# Substitutions in a minibinder against a YdhG-like domain-containing protein

Target sequence: MATKEPAMRPTGADVEEFLASVPDENRRDDARKVMAIMHEITGEPPAMWGPSIIGFGRYRYRYESGHEGEAPVAGLSPRKPHLVVYLIGDYAKKYASTLARLGPHKLGKSCLYLKRLSDVDESVLRELIERSMRVSRGVGRANA

Starting binder: DRLAEFEALQRRLRTDPAAINDFYDRMSEVRDDPAELRAFLRIIAEVGGDEIYDALRWLERHEGDSFPGADELFREALARFRR

The two are predicted to dock like this:
């Protein structure tokens, strides 16, 4: 039986205080715009997940091992080299044509890496977040 | 040199949890280079620390597939991680 909690959980820390600590004005501005989009799509308030990850909503998941965990339904992290946008699901394969319309980005396992929000098509980014949210319901029930 | 960098980071984390953002930034710089990523993950697992462990688990879950086999490198580092 697993006794260890998974990594990140909501901390109660102040999101605006964290954003104020991010030195790059463009990164802060881009983060706030993505936060507004995620709030609109999820209907959830932002919360800090650890010291630098802003999450919206949460869902529980269970590994086959019996370990349980929580993750935000959508999230972001303003980092020095890029803004990270967390998306749920295997979107690299499933949404390749949509990703092709986004503009400059790199992919992670469950995220996008963006240099500047102004470099991408915001309507495509919104579409990706909406699709990831819909997929997360099925994945959360099956794989959590 | 890399060892000293992460030992200094570990000392900073004792009093400043936000210093973990330097870890995330550094990992973002190396994530696309298999040799660099392997080297940093090995050192990170040897240095240890709870904040770095939590960040590494987050990375493995959400960000750890920038090239074929990257997932396994993260899992190996977590399995060897000094707690």
């Amino acid at each position: 039986m697993a006794t260890k909690e998974p990594a990140m959980r909501p901390t109660g820390a102040d999101v605006e205080e964290f954003l104020a600590s991010v030195p790059d004005e463009n990164r802060r501005d881009d983060a706030r715009k993505v936060m507004a989009i995620m709030h609109e799509i999820t209907g959830e308030p932002p919360a800090m997940w650890g010291p630098s990850i802003i999450g919206f909503g949460r869902y529980r998941y269970r590994y086959e091992s019996g370990h349980e965990g929580e993750a935000p339904v959508a999230g972001l992290s303003p980092r020095k080299p890029h803004l990270v946008v967390y998306l749920i699901g295997d979107y690299a394969k499933k949404y390749a044509s949509t990703l092709a319309r986004l503009g400059p980005h790199k992919l992670g396992k469950s995220c996008l890496y963006l240099k500047r929000l102004s470099d991408v098509d915001e309507s495509v980014l919104r579409e990706l977040i909406e699709r990831s949210m819909r997929v997360s319901r099925g994945v959360g029930r099956a794989n959590a | 040199d890399r060892l000293a960098e992460f030992e200094a980071l570990q000392r900073r984390l004792r009093t400043d949890p936000a210093a973990i953002n330097d870890f995330y930034d550094r990992m973002s710089e190396v994530r696309d280079d298999p040799a660099e990523l392997r080297a940093f993950l090995r050192i990170i697992a040897e240095v240890g620390g709870d904040e770095i462990y939590d960040a590494l688990r987050w990375l493995e879950r959400h960000e750890g597939d920038s090239f074929p086999g990257a997932d396994e490198l993260f899992r190996e580092a977590l399995a060897r991680f000094r707690r």

All structures and effects on binding described here come from computation rather than experiment.

## Trial 1: R61E

R61E left predicted binding essentially unchanged and was not kept. In binder helix 4, Arg61 had rested against target Tyr61 and hydrogen-bonded to target Tyr63; glutamate lay against both rings. Tolerance of this charge reversal suggested that a positive charge was not essential here.

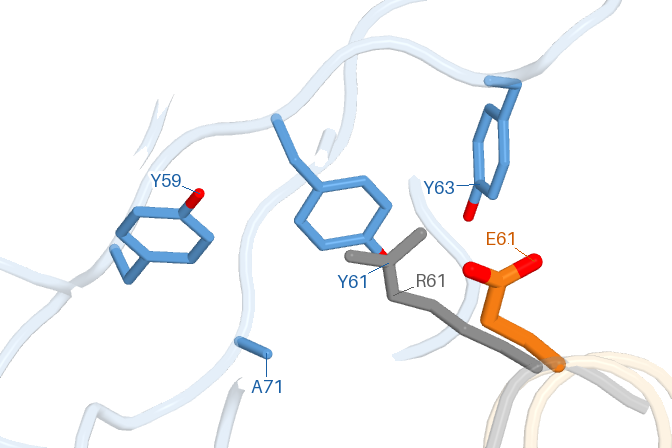
R61E near target Tyr59, Tyr61 and Tyr63, with the old side chain gray, the new one orange and target residues blue. Only one of the repeated predictions is pictured each time, with dashes for its possible hydrogen bonds; the discussion ignores those that don't recur across predictions.

## Trial 2: R31Y

R31Y performed about as well in silico as the current lead, still the starting design, and was set aside. Arg31, in binder helix 2, had leaned on target Tyr113. Tyrosine preserved that contact and also reached target His82, but the broader contact brought no net benefit.

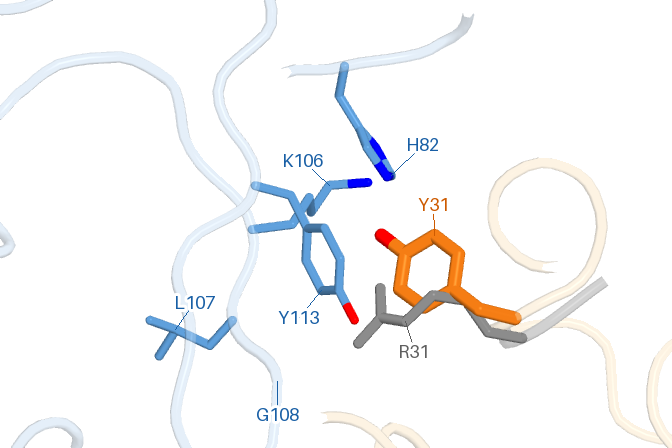
R31Y near target His82, Lys106 and Tyr113.

## Trial 3: R31L/W58Y

R31L/W58Y was predicted to diminish binding and was dropped. Binder Leu31 still touched target Tyr113. In helix 4, Trp58 had nestled among target Met8, Ile53, Pro72 and Tyr86, hydrogen-bonding to the last; tyrosine retained all but the Pro72 contact. The smaller ring may have filled this largely nonpolar site less well, although neither substitution was tested alone.

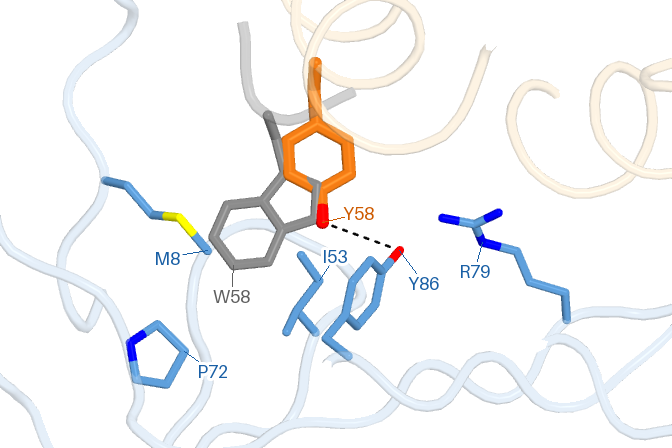
W58Y among target Met8, Ile53, Pro72 and Tyr86.

## Trial 4: G48P/I52V

Predicted binding improved with G48P/I52V, and this design became the current lead. Neither binder position, 48 in a loop or 52 in helix 4, touched the target consistently before or after. Elsewhere, binder Tyr24 gained contacts with target Ser52 and Ile53, while binder Asn21 lost its hydrogen bond to that serine. A stiffer loop or altered internal packing may have reseated the helices, but the two contributions could not be separated.

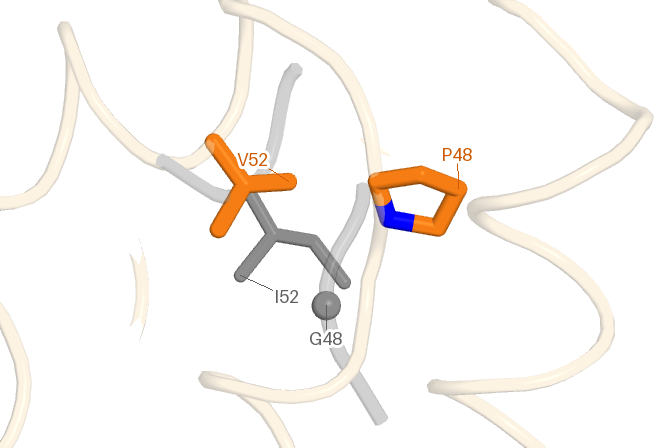
G48P/I52V, with the old binder overlaid on the new pose and no target residue close enough to draw.

## Trial 5: D25L/G64T

D25L/G64T underperformed severely in silico and was discarded. Asp25, in binder helix 2, had hydrogen-bonded to the backbone of target Lys80, while the binder's loop residue Gly64 grazed target Gly108 and Lys109. The variant could not be placed reliably on the target. Leucine's side chain cannot hydrogen-bond, and threonine allows fewer backbone shapes than glycine, so either could have been responsible.

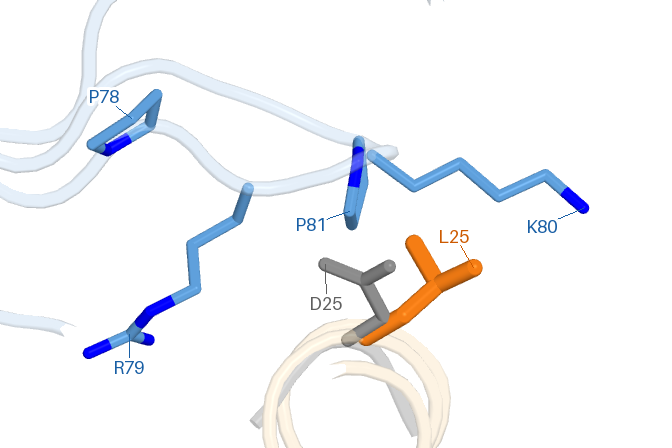
D25L near target Arg79, Lys80 and Pro81, with the variant overlaid on the earlier design's pose.

## Trial 6: D71E

With D71E, predicted binding held steady, so the current lead stayed. Aspartate and glutamate at this position in binder helix 5 both formed a salt bridge with target Lys109. The flexible lysine could presumably accommodate either length of acid.

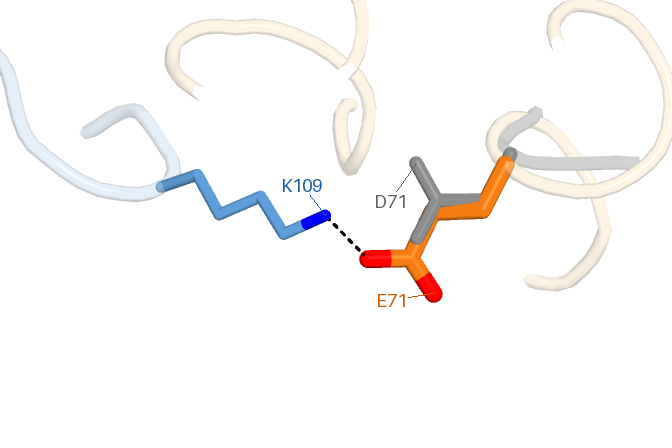
D71E beside target Lys109.

## Trial 7: R31N/L59N

R31N/L59N sharply reduced predicted binding and was not retained. Binder Asn31 kept the hydrogen bond that arginine made to target Tyr113 in the current lead, but no longer packed against the ring. Binder Ser28 also lost its hold on target His82. At position 59 in binder helix 4, both leucine and asparagine only brushed target Arg79. Lost packing or a less stable helix, since asparagine is a poor helix former, could have explained the pair's effect.

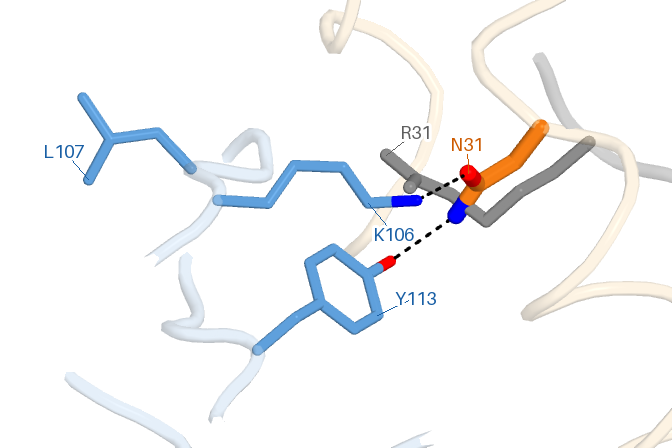
R31N near target Lys106, Leu107 and Tyr113.

## Trial 8: L59F

L59F made no appreciable difference to predicted binding and was left out. The binder's new ring pressed against target Arg79, which leucine had scarcely reached. Aromatic rings pair well with arginine, but binder Ser28 lost its hydrogen bond to target His82, perhaps cancelling any gain.

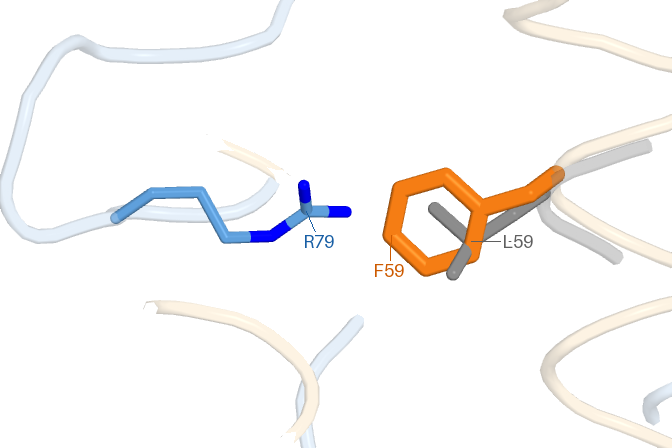
L59F beside target Arg79.

## Trial 9: S28A/R31P

S28A/R31P was predicted to diminish binding greatly and was abandoned. Binder Ser28 had hydrogen-bonded to target Arg79 and His82; alanine, lacking the hydroxyl, merely stayed against target Pro81. Binder Pro31 gave up the contact with target Tyr113 and might also have distorted helix 2. The loss could not be assigned to either substitution alone.

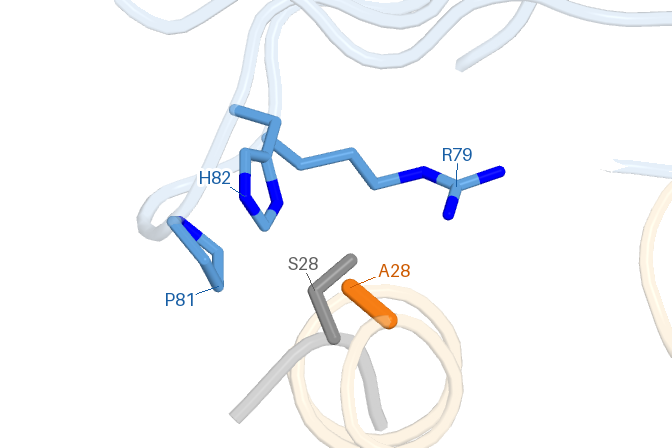
S28A near target Arg79, Pro81 and His82.

## Trial 10: Y24H

Predicted binding fell steeply with Y24H, which was not carried forward. From binder helix 2, Tyr24 had spanned target Ser52, Ile53 and Arg79, whereas histidine reached only Arg79. The salt bridge between binder Glu60 and target Lys109 also disappeared. The smaller, more polar ring probably covered too little of this surface to steady the interface.

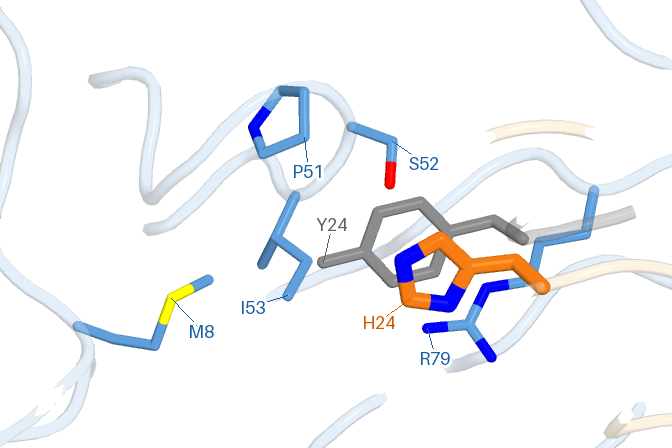
Y24H near target Ser52, Ile53 and Arg79.

## Trial 11: D54F

D54F fell far below the current lead in silico and was dropped. Asp54, in binder helix 4, had only skimmed target Ala7 and Met8, and phenylalanine packed against both. The added contacts did not explain the decline, though a bulky ring may have sat awkwardly against this loop near the target's N-terminus.

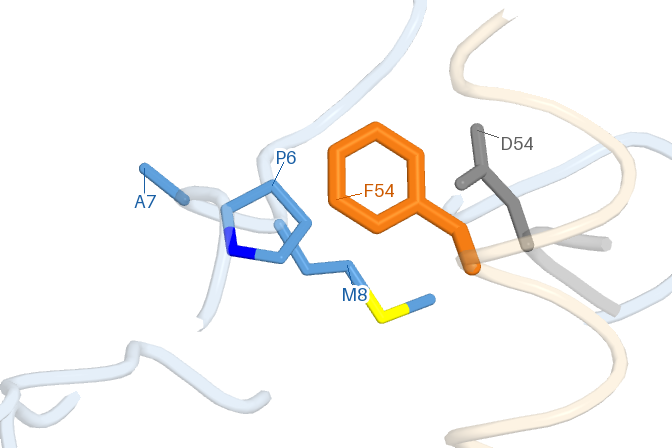
D54F near target Pro6, Ala7 and Met8.

## Trial 12: R61V

R61V reduced predicted binding and was not adopted. In the current lead, binder Arg61 both hydrogen-bonded to and packed against target Tyr61; valine touched target Tyr63 instead. Binder Glu60 also lost its salt bridge to target Lys109. Since glutamate had been tolerated in the starting design, the missing feature may have been length or polarity rather than positive charge.

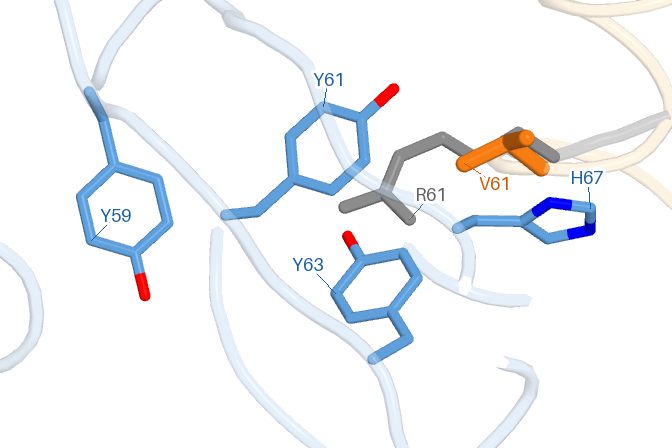
R61V near target Tyr59, Tyr61 and Tyr63.

## Trial 13: D54S

Predicted binding was much the same with D54S, and the current lead remained. The binder's serine settled against target Pro6 and Ala7, which replaced aspartate's glancing contacts with Ala7 and Met8. Taken with the phenylalanine result, this suggested that a compact, polar side chain mattered more here than charge.

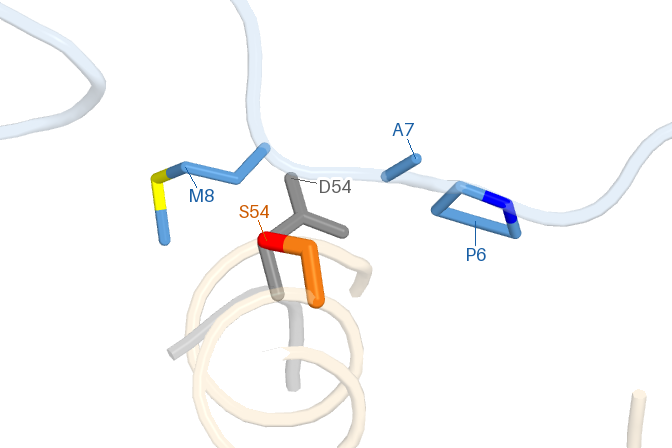
D54S near target Pro6, Ala7 and Met8.

## Trial 14: R61M

R61M underperformed the current lead in silico and was set aside. Methionine exchanged the binder arginine's hydrogen bond and packing with target Tyr61 for marginal contacts with target Tyr61, Tyr63, Lys109 and Ser110. Length alone therefore seemed insufficient: arginine and glutamate, the two residues that fared well, both have charged, hydrogen-bonding tips suited to tyrosine hydroxyls.

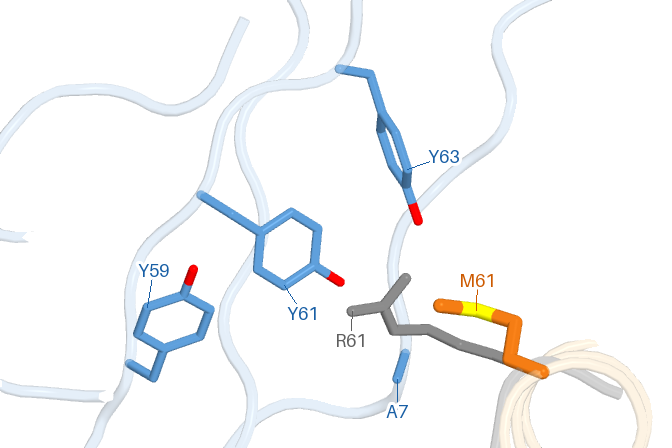
R61M near target Tyr59, Tyr61 and Tyr63.

## Trial 15: E29K

E29K caused a large drop in predicted binding and was discarded. Glu29, in binder helix 2, had rested on target Pro81; with lysine, no trustworthy binding arrangement emerged. Repulsion was a plausible cause, because target Arg79 and Lys80 make this region positively charged, although the glutamate had formed no salt bridge to either.

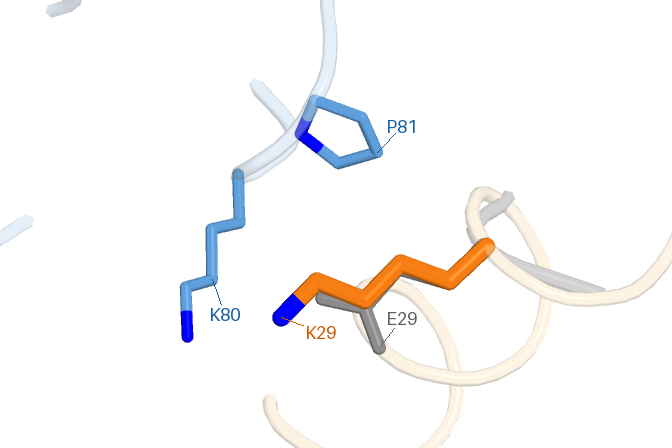
E29K near target Lys80 and Pro81, with the variant overlaid on the earlier design's pose.

## Trial 16: F74Y

F74Y was predicted to boost binding and joined G48P/I52V in the current lead. Neither ring at this position in binder helix 5 made lasting contact with the target, and binder Asp71 lost its salt bridge to target Lys109. The contacts thus left the gain unexplained; the added hydroxyl may have acted within the binder.

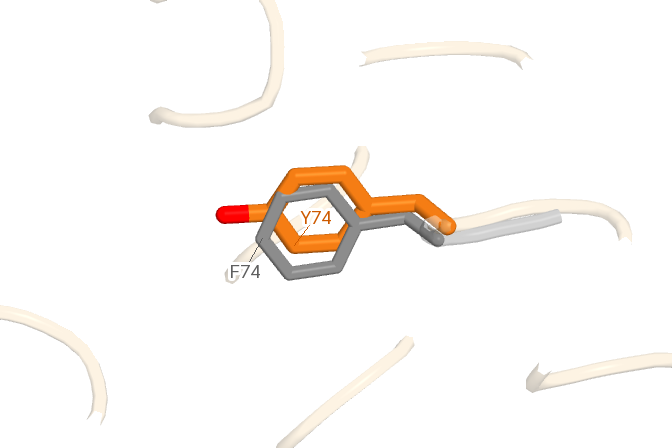
F74Y, with no target residue close enough to draw.

## Trial 17: D65G

D65G outperformed the current lead in silico and was kept. Asp65, in a binder loop, had lain against target Lys109, whereas glycine made no persistent contact. However, binder Glu63 gained a backbone-to-backbone hydrogen bond with Lys109, and binder Asp71 recovered its salt bridge to the same lysine. Glycine's flexibility may have let the loop settle into a better fit.

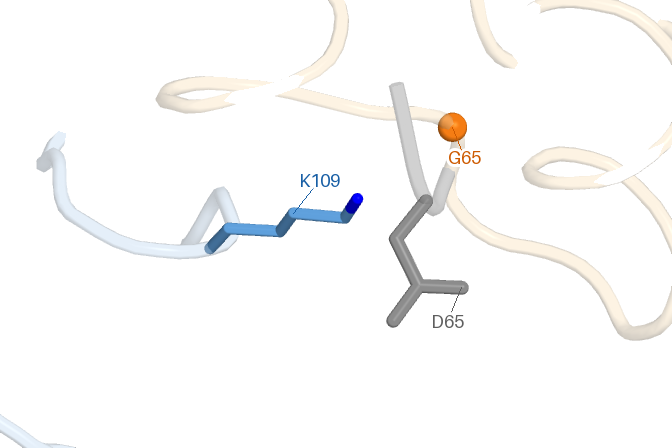
D65G near target Lys109.

## The resulting design

The best design overall carried G48P/I52V/D65G/F74Y. Its predicted binding was far better than that of the starting design, and its interface was modelled with confidence. None of the four new residues touched the target consistently, which suggested that they helped by positioning other parts of the binder.

Final binder: DRLAEFEALQRRLRTDPAAINDFYDRMSEVRDDPAELRAFLRIIAEVPGDEVYDALRWLERHEGGSFPGADELYREALARFRR

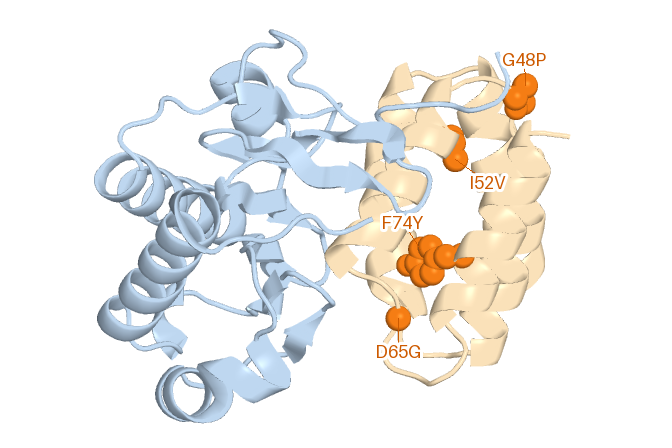
The final complex, with the target pale blue, the binder pale orange and side chains that differ from the start as orange spheres.

## What this target wants from a binder

In helix 2, the predictions favored a large aromatic residue at binder position 24, covering target Pro51, Ser52, Ile53 and Arg79, and an acid at 29 beside target Pro81. Position 31 accepted arginine or tyrosine against target Tyr113. Binder Asp25 and Ser28 supplied hydrogen bonds along the target's Arg79 to His82 stretch, and binder Trp58 in helix 4 filled the site around target Met8, Ile53, Pro72 and Tyr86. These three seemed worth preserving, although each was replaced only as part of a pair.

The predictions also favored a compact, polar residue at binder position 54 and a long, charged one at 61, facing the target's tyrosines. Binder acids matched the target's basic residues: Asp32 with Lys106, Asp50 with Lys4, Glu60 and Asp71 with Lys109, and Glu63 with Arg79. Glu63 also hydrogen-bonded to target Tyr86 and Tyr113, while it and binder His62 paired backbone-to-backbone with target Lys109 and Ser110, an arrangement that glycine at binder position 65 appeared to assist.

The predictions argued against a smaller ring at binder position 24, positive charge at 29, a bulky aromatic at 54 and nonpolar side chains at 61. Paired substitutions also gave reason for caution with proline at 31 and asparagine at 31 or 59.